Interviewer: The target is bacterial SsrA-binding protein: MAAPVILNRKALHDYAILERYVGGLVLTGPEVKSLRAGAAHLQEAFCTFKEGELYLVNLYIAPYERAGYVEQAARRPRKVLLTRAELERLRGRLTQKGLTLIPLKLFFSERGWAKVELGLAEGKRKYDKRQALREREERREMERLQKRYRA

The starting minibinder is: SEQEREARRLLRRFKRAVKRLREFGFDDRQALRGAKAFFRTELQAIDEQAGGNLESLPEIERQMDEAIQ

The predicted pose of the binder on its target:
Amino acid sequence: MAAPVILNRKALHDYAILERYVGGLVLTGPEVKSLRAGAAHLQEAFCTFKEGELYLVNLYIAPYERAGYVEQAARRPRKVLLTRAELERLRGRLTQKGLTLIPLKLFFSERGWAKVELGLAEGKRKYDKRQALREREERREMERLQKRYRA
Amino acid sequence: SEQEREARRLLRRFKRAVKRLREFGFDDRQALRGAKAFFRTELQAIDEQAGGNLESLPEIERQMDEAIQ
Repeated sequence: MAAPVILNRKALHDYAILERYVGGLVLTGPEVKSLRAGAAHLQEAFCTFKEGELYLVNLYIAPYERAGYVEQAARRPRKVLLTRAELERLRGRLTQKGLTLIPLKLFFSERGWAKVELGLAEGKRKYDKRQALREREERREMERLQKRYRA
Repeated sequence: SEQEREARRLLRRFKRAVKRLREFGFDDRQALRGAKAFFRTELQAIDEQAGGNLESLPEIERQMDEAIQ
């Protein structure tokens, strides 16, 4: 029936997605066959730049059994194809502390090309945790002041 | 506790990810700090599940910094 879509459900739970991008994913023939069989997951995968190119690293694609004896590195870095304008924007955005670029889903286009949807993301609770720590420290300071003035 | 065990498993996964990055030539500062940023987000989620009181958190963060040195 339809080619499988591999989702990063944990990422959608843990991250606030600020921007989304769709790019080509450069795979080998055996990797394409594994992905069509649904033998991949996006947990722990993220993007980084190397020598001006964008790579999806730590992506798991299961070795394809019928590839014979050719060795397959399940977590090799894979190049992501985006427009030059998108790459320049992302390079600028990823200099910002606390941002990461993560895969949200892998899929095949209508023409059969492997594609990845990427999310420029930050942790959902990063802001809330900093705020909670600040409030805790402010409360401790308030308690110290109350003790000084009541005494 | 379950969150303390989960955090230790996360540290092992992080160290493996860093080792893979180095083996594939992604050993520059941007790549290794990117790995830390990604795994720190998951670590923070575990700490939240522990009510902000994950006792191993400072040690785990120290070991993450050492791994990407």

Designer: Every structure and outcome here is a computational prediction, with nothing measured experimentally.

Interviewer: The first mutant has L21→I and G34→I. Binder L21 rests on target V57, and G34 grazes target F46. How does it fare?

Designer: It ranks far lower than the starting design, our incumbent. Both isoleucines meet target F46, I34 also reaches target L94, and position 21 leaves V57. Branched side chains may crowd this patch.

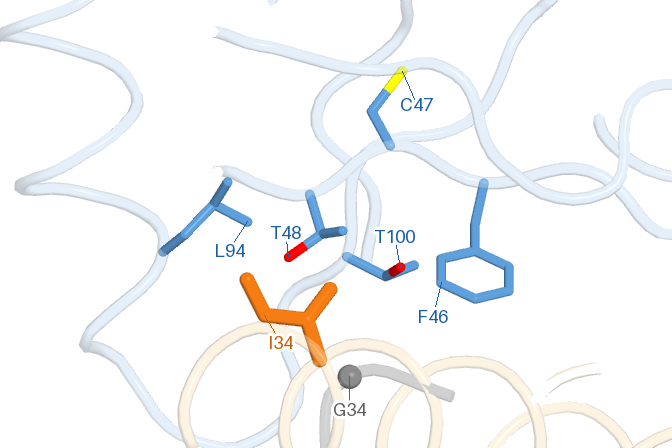
G34→I near target F46 and L94, with the old side chain gray, the new one orange and target residues blue. The close-ups each come from a single predicted structure, whose polar contacts are dashed; the text goes by what most predictions agree on, which may be fewer bonds.

Interviewer: What about A17→S, R20→N and A35→W? Binder A17 brushes target N58, R20 hydrogen-bonds to N58 and lies against target R75, and A35 sits on target F46.

Designer: A large predicted loss. No reliable pose emerges, so the cause is uncertain, but asparagine may lack arginine's reach, and tryptophan may overfill an alanine's space.

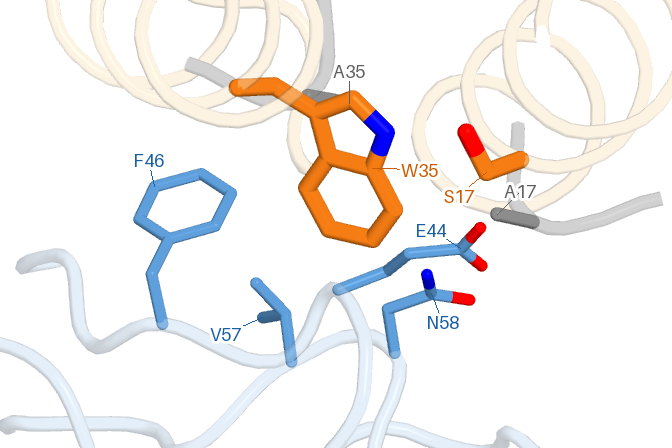
A35→W and A17→S near target F46 and N58.

Interviewer: Take A17→H and R20→H, at those same sites by target N58, with A31→I, where alanine skims target F46 and T48.

Designer: That ranks lower. Binder H17 hydrogen-bonds to target N58 and contacts F46 and V57, while I31 meets target T48 and K50. H20 only grazes target Q72 and R75, so the added contacts perhaps cannot replace arginine's.

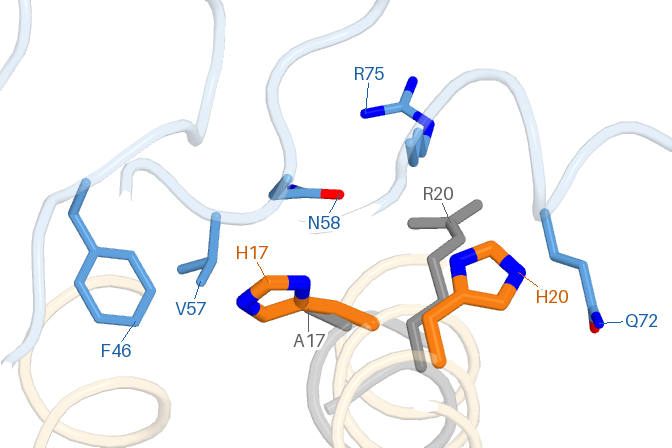
R20→H and A17→H near target V57, N58 and R75.

Interviewer: And F24→M, F26→M and F38→R? Binder F24 covers target R75, R76 and P77; F26 touches target T48, K50, Y55, V57 and P77; F38 meets target Y15, E44, F46 and I102.

Designer: The ranking hardly moves, and the incumbent stays. In a shifted pose, the methionines keep some of the packing, while R38 lies along target E44 and F46 and hydrogen-bonds to the backbone of target A45. Gains and losses may cancel.

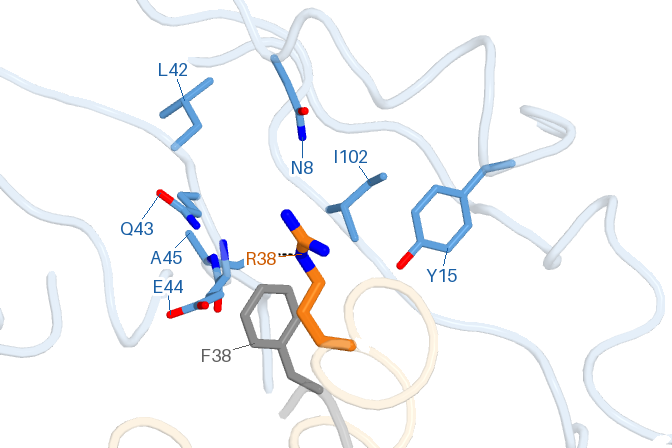
F38→R near target Y15, E44 and A45.

Interviewer: How about R20→K and F26→N, changing the partner of target N58 and the ring against target Y55 and P77?

Designer: The predicted loss is large, with no dependable pose. Lysine keeps the charge but lacks arginine's flat hydrogen-bonding group, and asparagine gives up a broad nonpolar face. Either could matter.

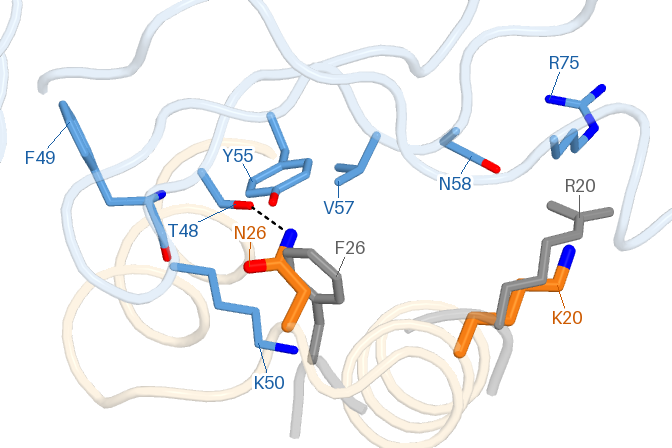
F26→N and R20→K near target Y55, N58 and R75.

Interviewer: Consider Q30→H, F39→S and E48→Y. Binder Q30 brushes target T48 and F49, F39 leans on target E44, and E48 on target R125.

Designer: This ranks far lower, and the binder cannot be placed with confidence. Losing a packing ring, or an acid beside a target arginine, might be responsible.

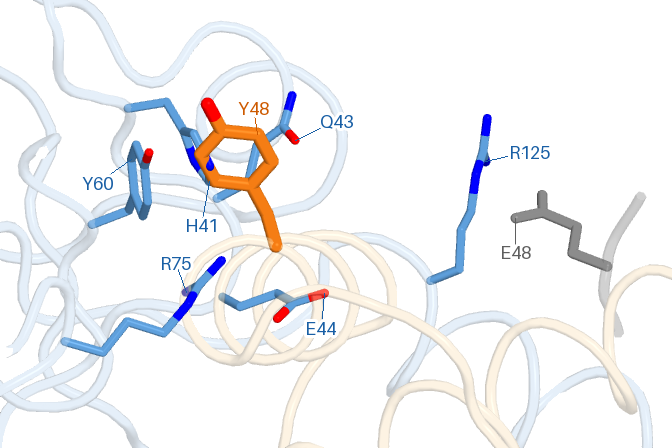
E48→Y laid onto the incumbent's pose, with target Q43, E44 and R125.

Interviewer: What of L21→F, G25→K and F26→A? Binder L21 and F26 share target V57, and the G25 backbone hydrogen-bonds to target K50.

Designer: About level, so the incumbent holds. The pose shifts: K25 and A26 make only glancing contact, F21 settles on target F46 and T48, and binder R16 forms a salt bridge with target E71. The new ring may compensate for the missing one.

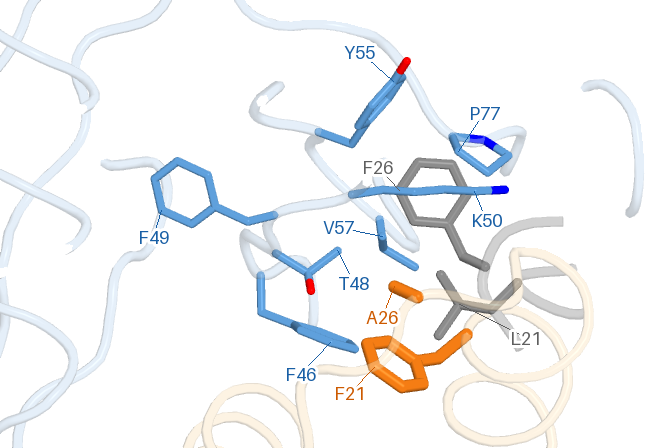
F26→A and L21→F near target F46, T48 and V57.

Interviewer: Now A17→T, A35→F and Q44→A. The two original alanines face target N58 and F46, while binder Q44 has no lasting partner.

Designer: A predicted loss. T17, F35 and A44 touch target N58, F46 and R125 respectively, but binder F38 loses its packing on F46 and its backbone hydrogen bond to target Y15. The larger residue at 35 may displace that neighbor.

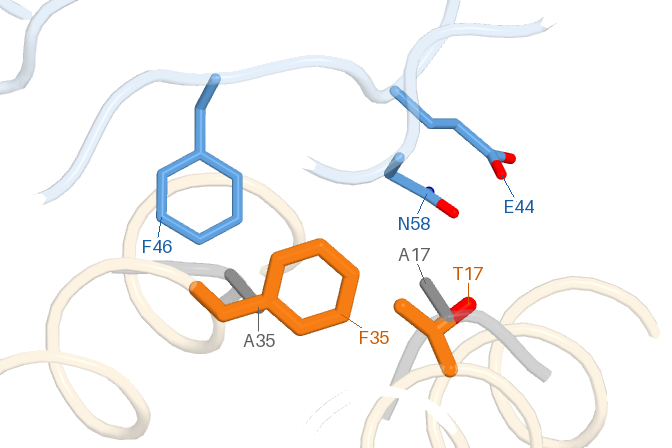
A35→F and A17→T near target E44, F46 and N58.

Interviewer: What happens with E42→R and A45→P? Binder E42 grazes target K10, and binder A45 makes no persistent contact.

Designer: A large predicted gain, making this the incumbent. R42 lies against target Y15, which binder F38 releases, while P45 has no stable partner. Binder D28 gains a salt bridge to target K50, and binder Q30 and A31 engage target F49 and T48. The helix may sit more favorably, despite R42 approaching the positive target K10, but neither edit is isolated.

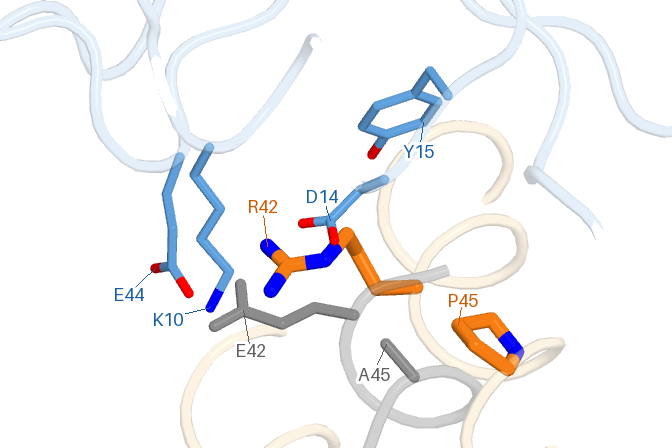
E42→R and A45→P near target K10, D14 and Y15.

Interviewer: From there, take R20→K and F24→M. R20 still bonds to target N58, and F24 spans target R75 through P77.

Designer: It ranks lower. K20 holds nothing steadily, although M24 meets target Q72, R76 and P77. Binder D28 and R42 also let go of target K50 and Y15. Positive charge alone seems insufficient at position 20.

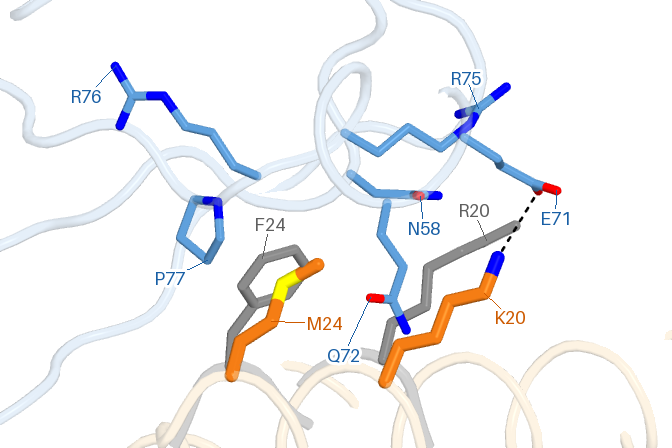
F24→M and R20→K near target N58, R75 and P77.

Interviewer: Suppose those sites get R20→F and F24→Q, alongside R13→N, where arginine forms a salt bridge with target E44?

Designer: That brings a predicted loss. N13 hydrogen-bonds to target E44, F20 lies on target Q72, R75 and R76, and Q24 retains only target P77. The new packing probably cannot repay the lost charge pair and bond to target N58.

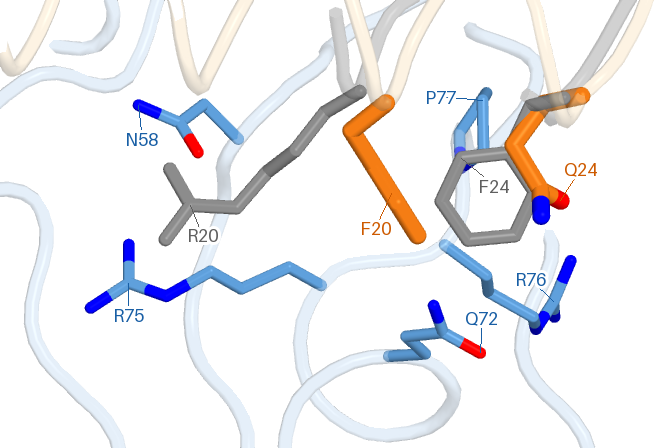
R20→F and F24→Q near target Q72, R75 and P77.

Interviewer: And F24→M, over target R75 through P77, with E48→I? Binder E48 currently hydrogen-bonds to the backbone of target K126.

Designer: It ranks far lower. M24 touches target Q72 and P77, while I48 merely skims target K124 and R125. Isoleucine's side chain cannot hydrogen-bond, which may loosen this polar edge.

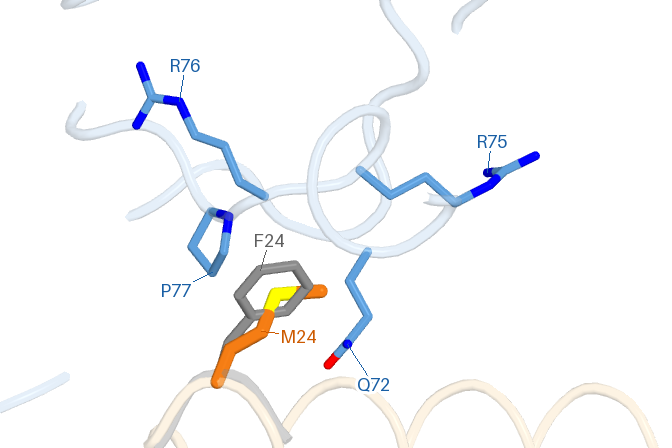
F24→M near target Q72, R76 and P77.

Interviewer: How do R29→K and Q44→R do? Binder R29 has no regular partner, and Q44 brushes target G123.

Designer: Essentially a tie, and neither is kept. K29 stays unengaged, while binder R44 and R40 approach like charges, target R125 and K97. Neither edit appears to add a useful contact.

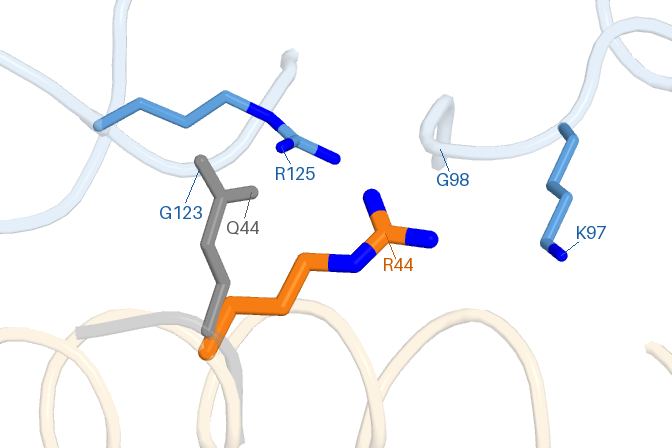
Q44→R near target K97, G123 and R125.

Interviewer: Take R20→E, A31→S and A35→I. R20 bonds to target N58, the A31 backbone bonds to target T48, and A35 touches target F46.

Designer: The mutant shows a large predicted loss. Both hydrogen bonds disappear, while I35 stays on target F46. E20 scarcely reaches target R75 despite their opposite charges, suggesting that reach and hydrogen bonding outweigh charge matching here.

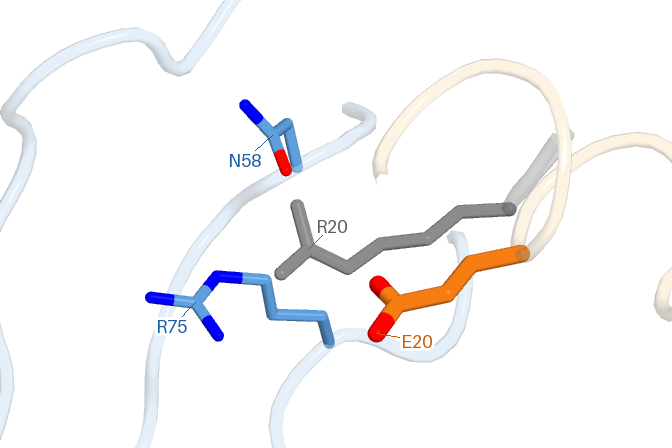
R20→E near target N58 and R75.

Interviewer: What about E23→K, G25→W and Q30→Y? Binder E23 is unengaged, G25 and Q30 make backbone hydrogen bonds with target K50 and T48, and Q30 also rests on target F49.

Designer: This one ranks lower. Both backbone bonds survive and K23 remains free, but Y30 loses the packing on target F49. The contacts explain little; replacing a flexible loop glycine might add strain.

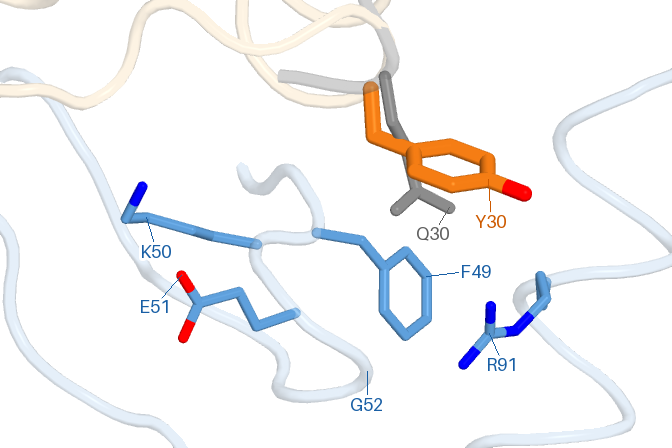
Q30→Y near target F49, K50 and E51.

Interviewer: And R13→S, A17→R and F26→Y? R13 pairs with target E44, A17 grazes target N58, and F26 nestles among target T48, K50, Y55 and P77.

Designer: It falls far below the incumbent. S13 hydrogen-bonds to target E44 and R17 reaches target F46 and T100, but the pose shifts and Y26 loses steady contact. The long arginine or the added hydroxyl may push the binder out of register.

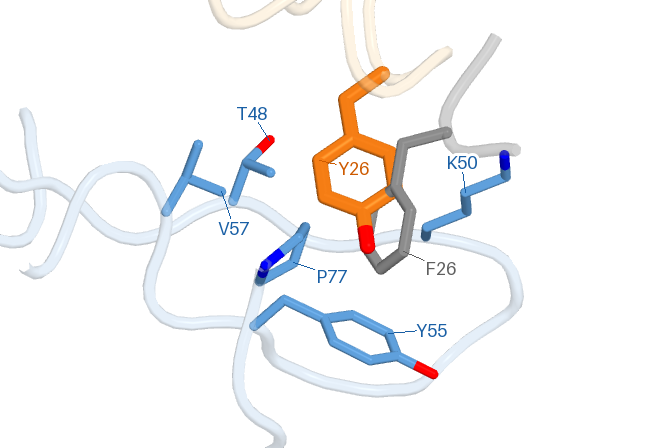
F26→Y near target K50, Y55 and P77.

Interviewer: Consider F38→R, Q44→R and P45→A. F38 lies on target E44, F46 and I102, Q44 skims target G123, and P45 has no stable partner.

Designer: It ranks higher and becomes the incumbent. R38 keeps contact with target E44 and F46 and hydrogen-bonds to target Y15 and the backbone of target A45. The restored binder A45 rests on target R125, which R44 only brushes. Arginine may suit position 38 by combining a packing stem with a polar tip, though an earlier mutant containing it only tied, so context seems to matter.

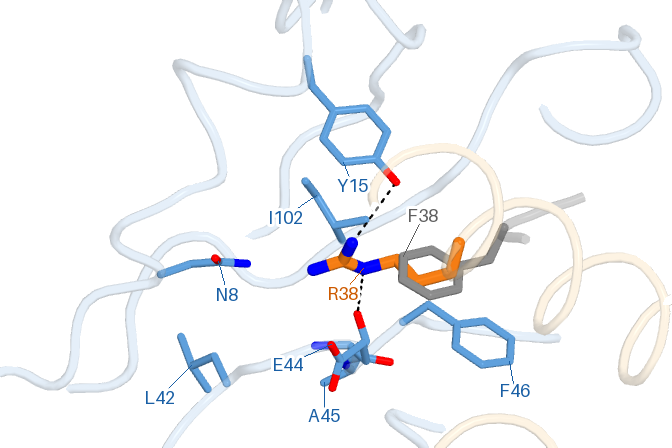
F38→R near target Y15, E44, A45 and F46.

Interviewer: On that background, what do F24→M and G34→V do? F24 covers target R76 and P77, and G34 grazes target F46.

Designer: They give a large predicted loss. V34 presses on target F46, the pose shifts, and M24 takes over target Y55, V57 and P77 from binder F26. As with isoleucine earlier, a branched residue at 34 may wedge the surfaces apart.

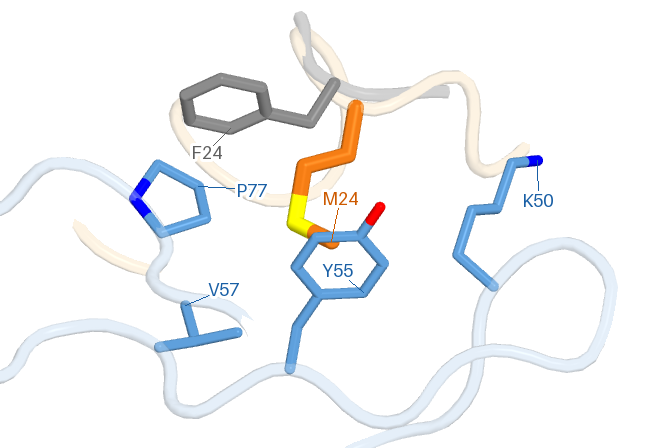
F24→M near target Y55, V57 and P77, with the old binder laid onto the new pose.

Interviewer: How about E23→Y, F39→R and R42→N? E23 now hydrogen-bonds to target Q72, F39 touches target E44, and R42 lies against target K10 while forming a salt bridge with target D14.

Designer: That ranks far lower. Y23 rests on target Q72 and R39 gains a salt bridge to target E44, but N42 hardly reaches target D14, and binder L10 leaves E44. Losing the long, positive side chain at 42 is a plausible cause, though not an isolated one.

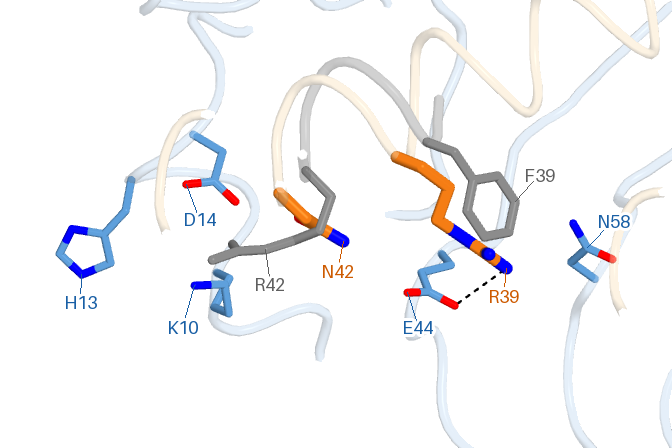
R42→N and F39→R near target K10, D14 and E44.

Interviewer: Which design ranks highest overall?

Designer: The incumbent carrying F38→R, E42→R and Q44→R, which ranks far above the start and has a confidently predicted interface: SEQEREARRLLRRFKRAVKRLREFGFDDRQALRGAKARFRTRLRAIDEQAGGNLESLPEIERQMDEAIQ

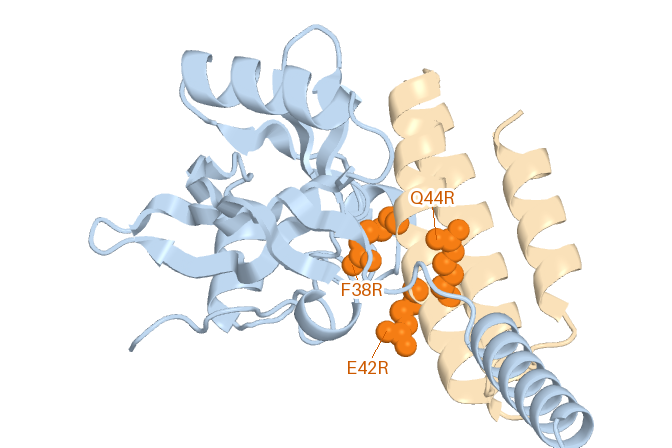
The final complex, with the target pale blue, the binder pale orange and side chains that differ from the start as orange spheres.

Interviewer: What does this target want from a binder?

Designer: Because the edits come in groups, individual preferences are inferences. On the binder's first helix, the predictions favor R13 pairing with target E44, R20 reaching target N58, and nonpolar L21 and F24 against target V57 and P77. In the loop, they favor G25 beside target K50 and a hydrophobic residue at 26 against target Y55 and P77, although mutants with methionine or alanine there hold level in shifted pose.

On the second helix, they favor arginine at 38 for target Y15, E44 and the A45 backbone, arginine at 42 for target D14, phenylalanine at 39 against target E44, and glutamate at 48 for target R125.

They disfavor enlarging binder G34 or A35 against target F46, adding polarity at 26, and replacing R20, even with lysine. Nearby like charges appear tolerable when an arginine has a good partner, while new contacts bought at the cost of established ones often bring no predicted gain.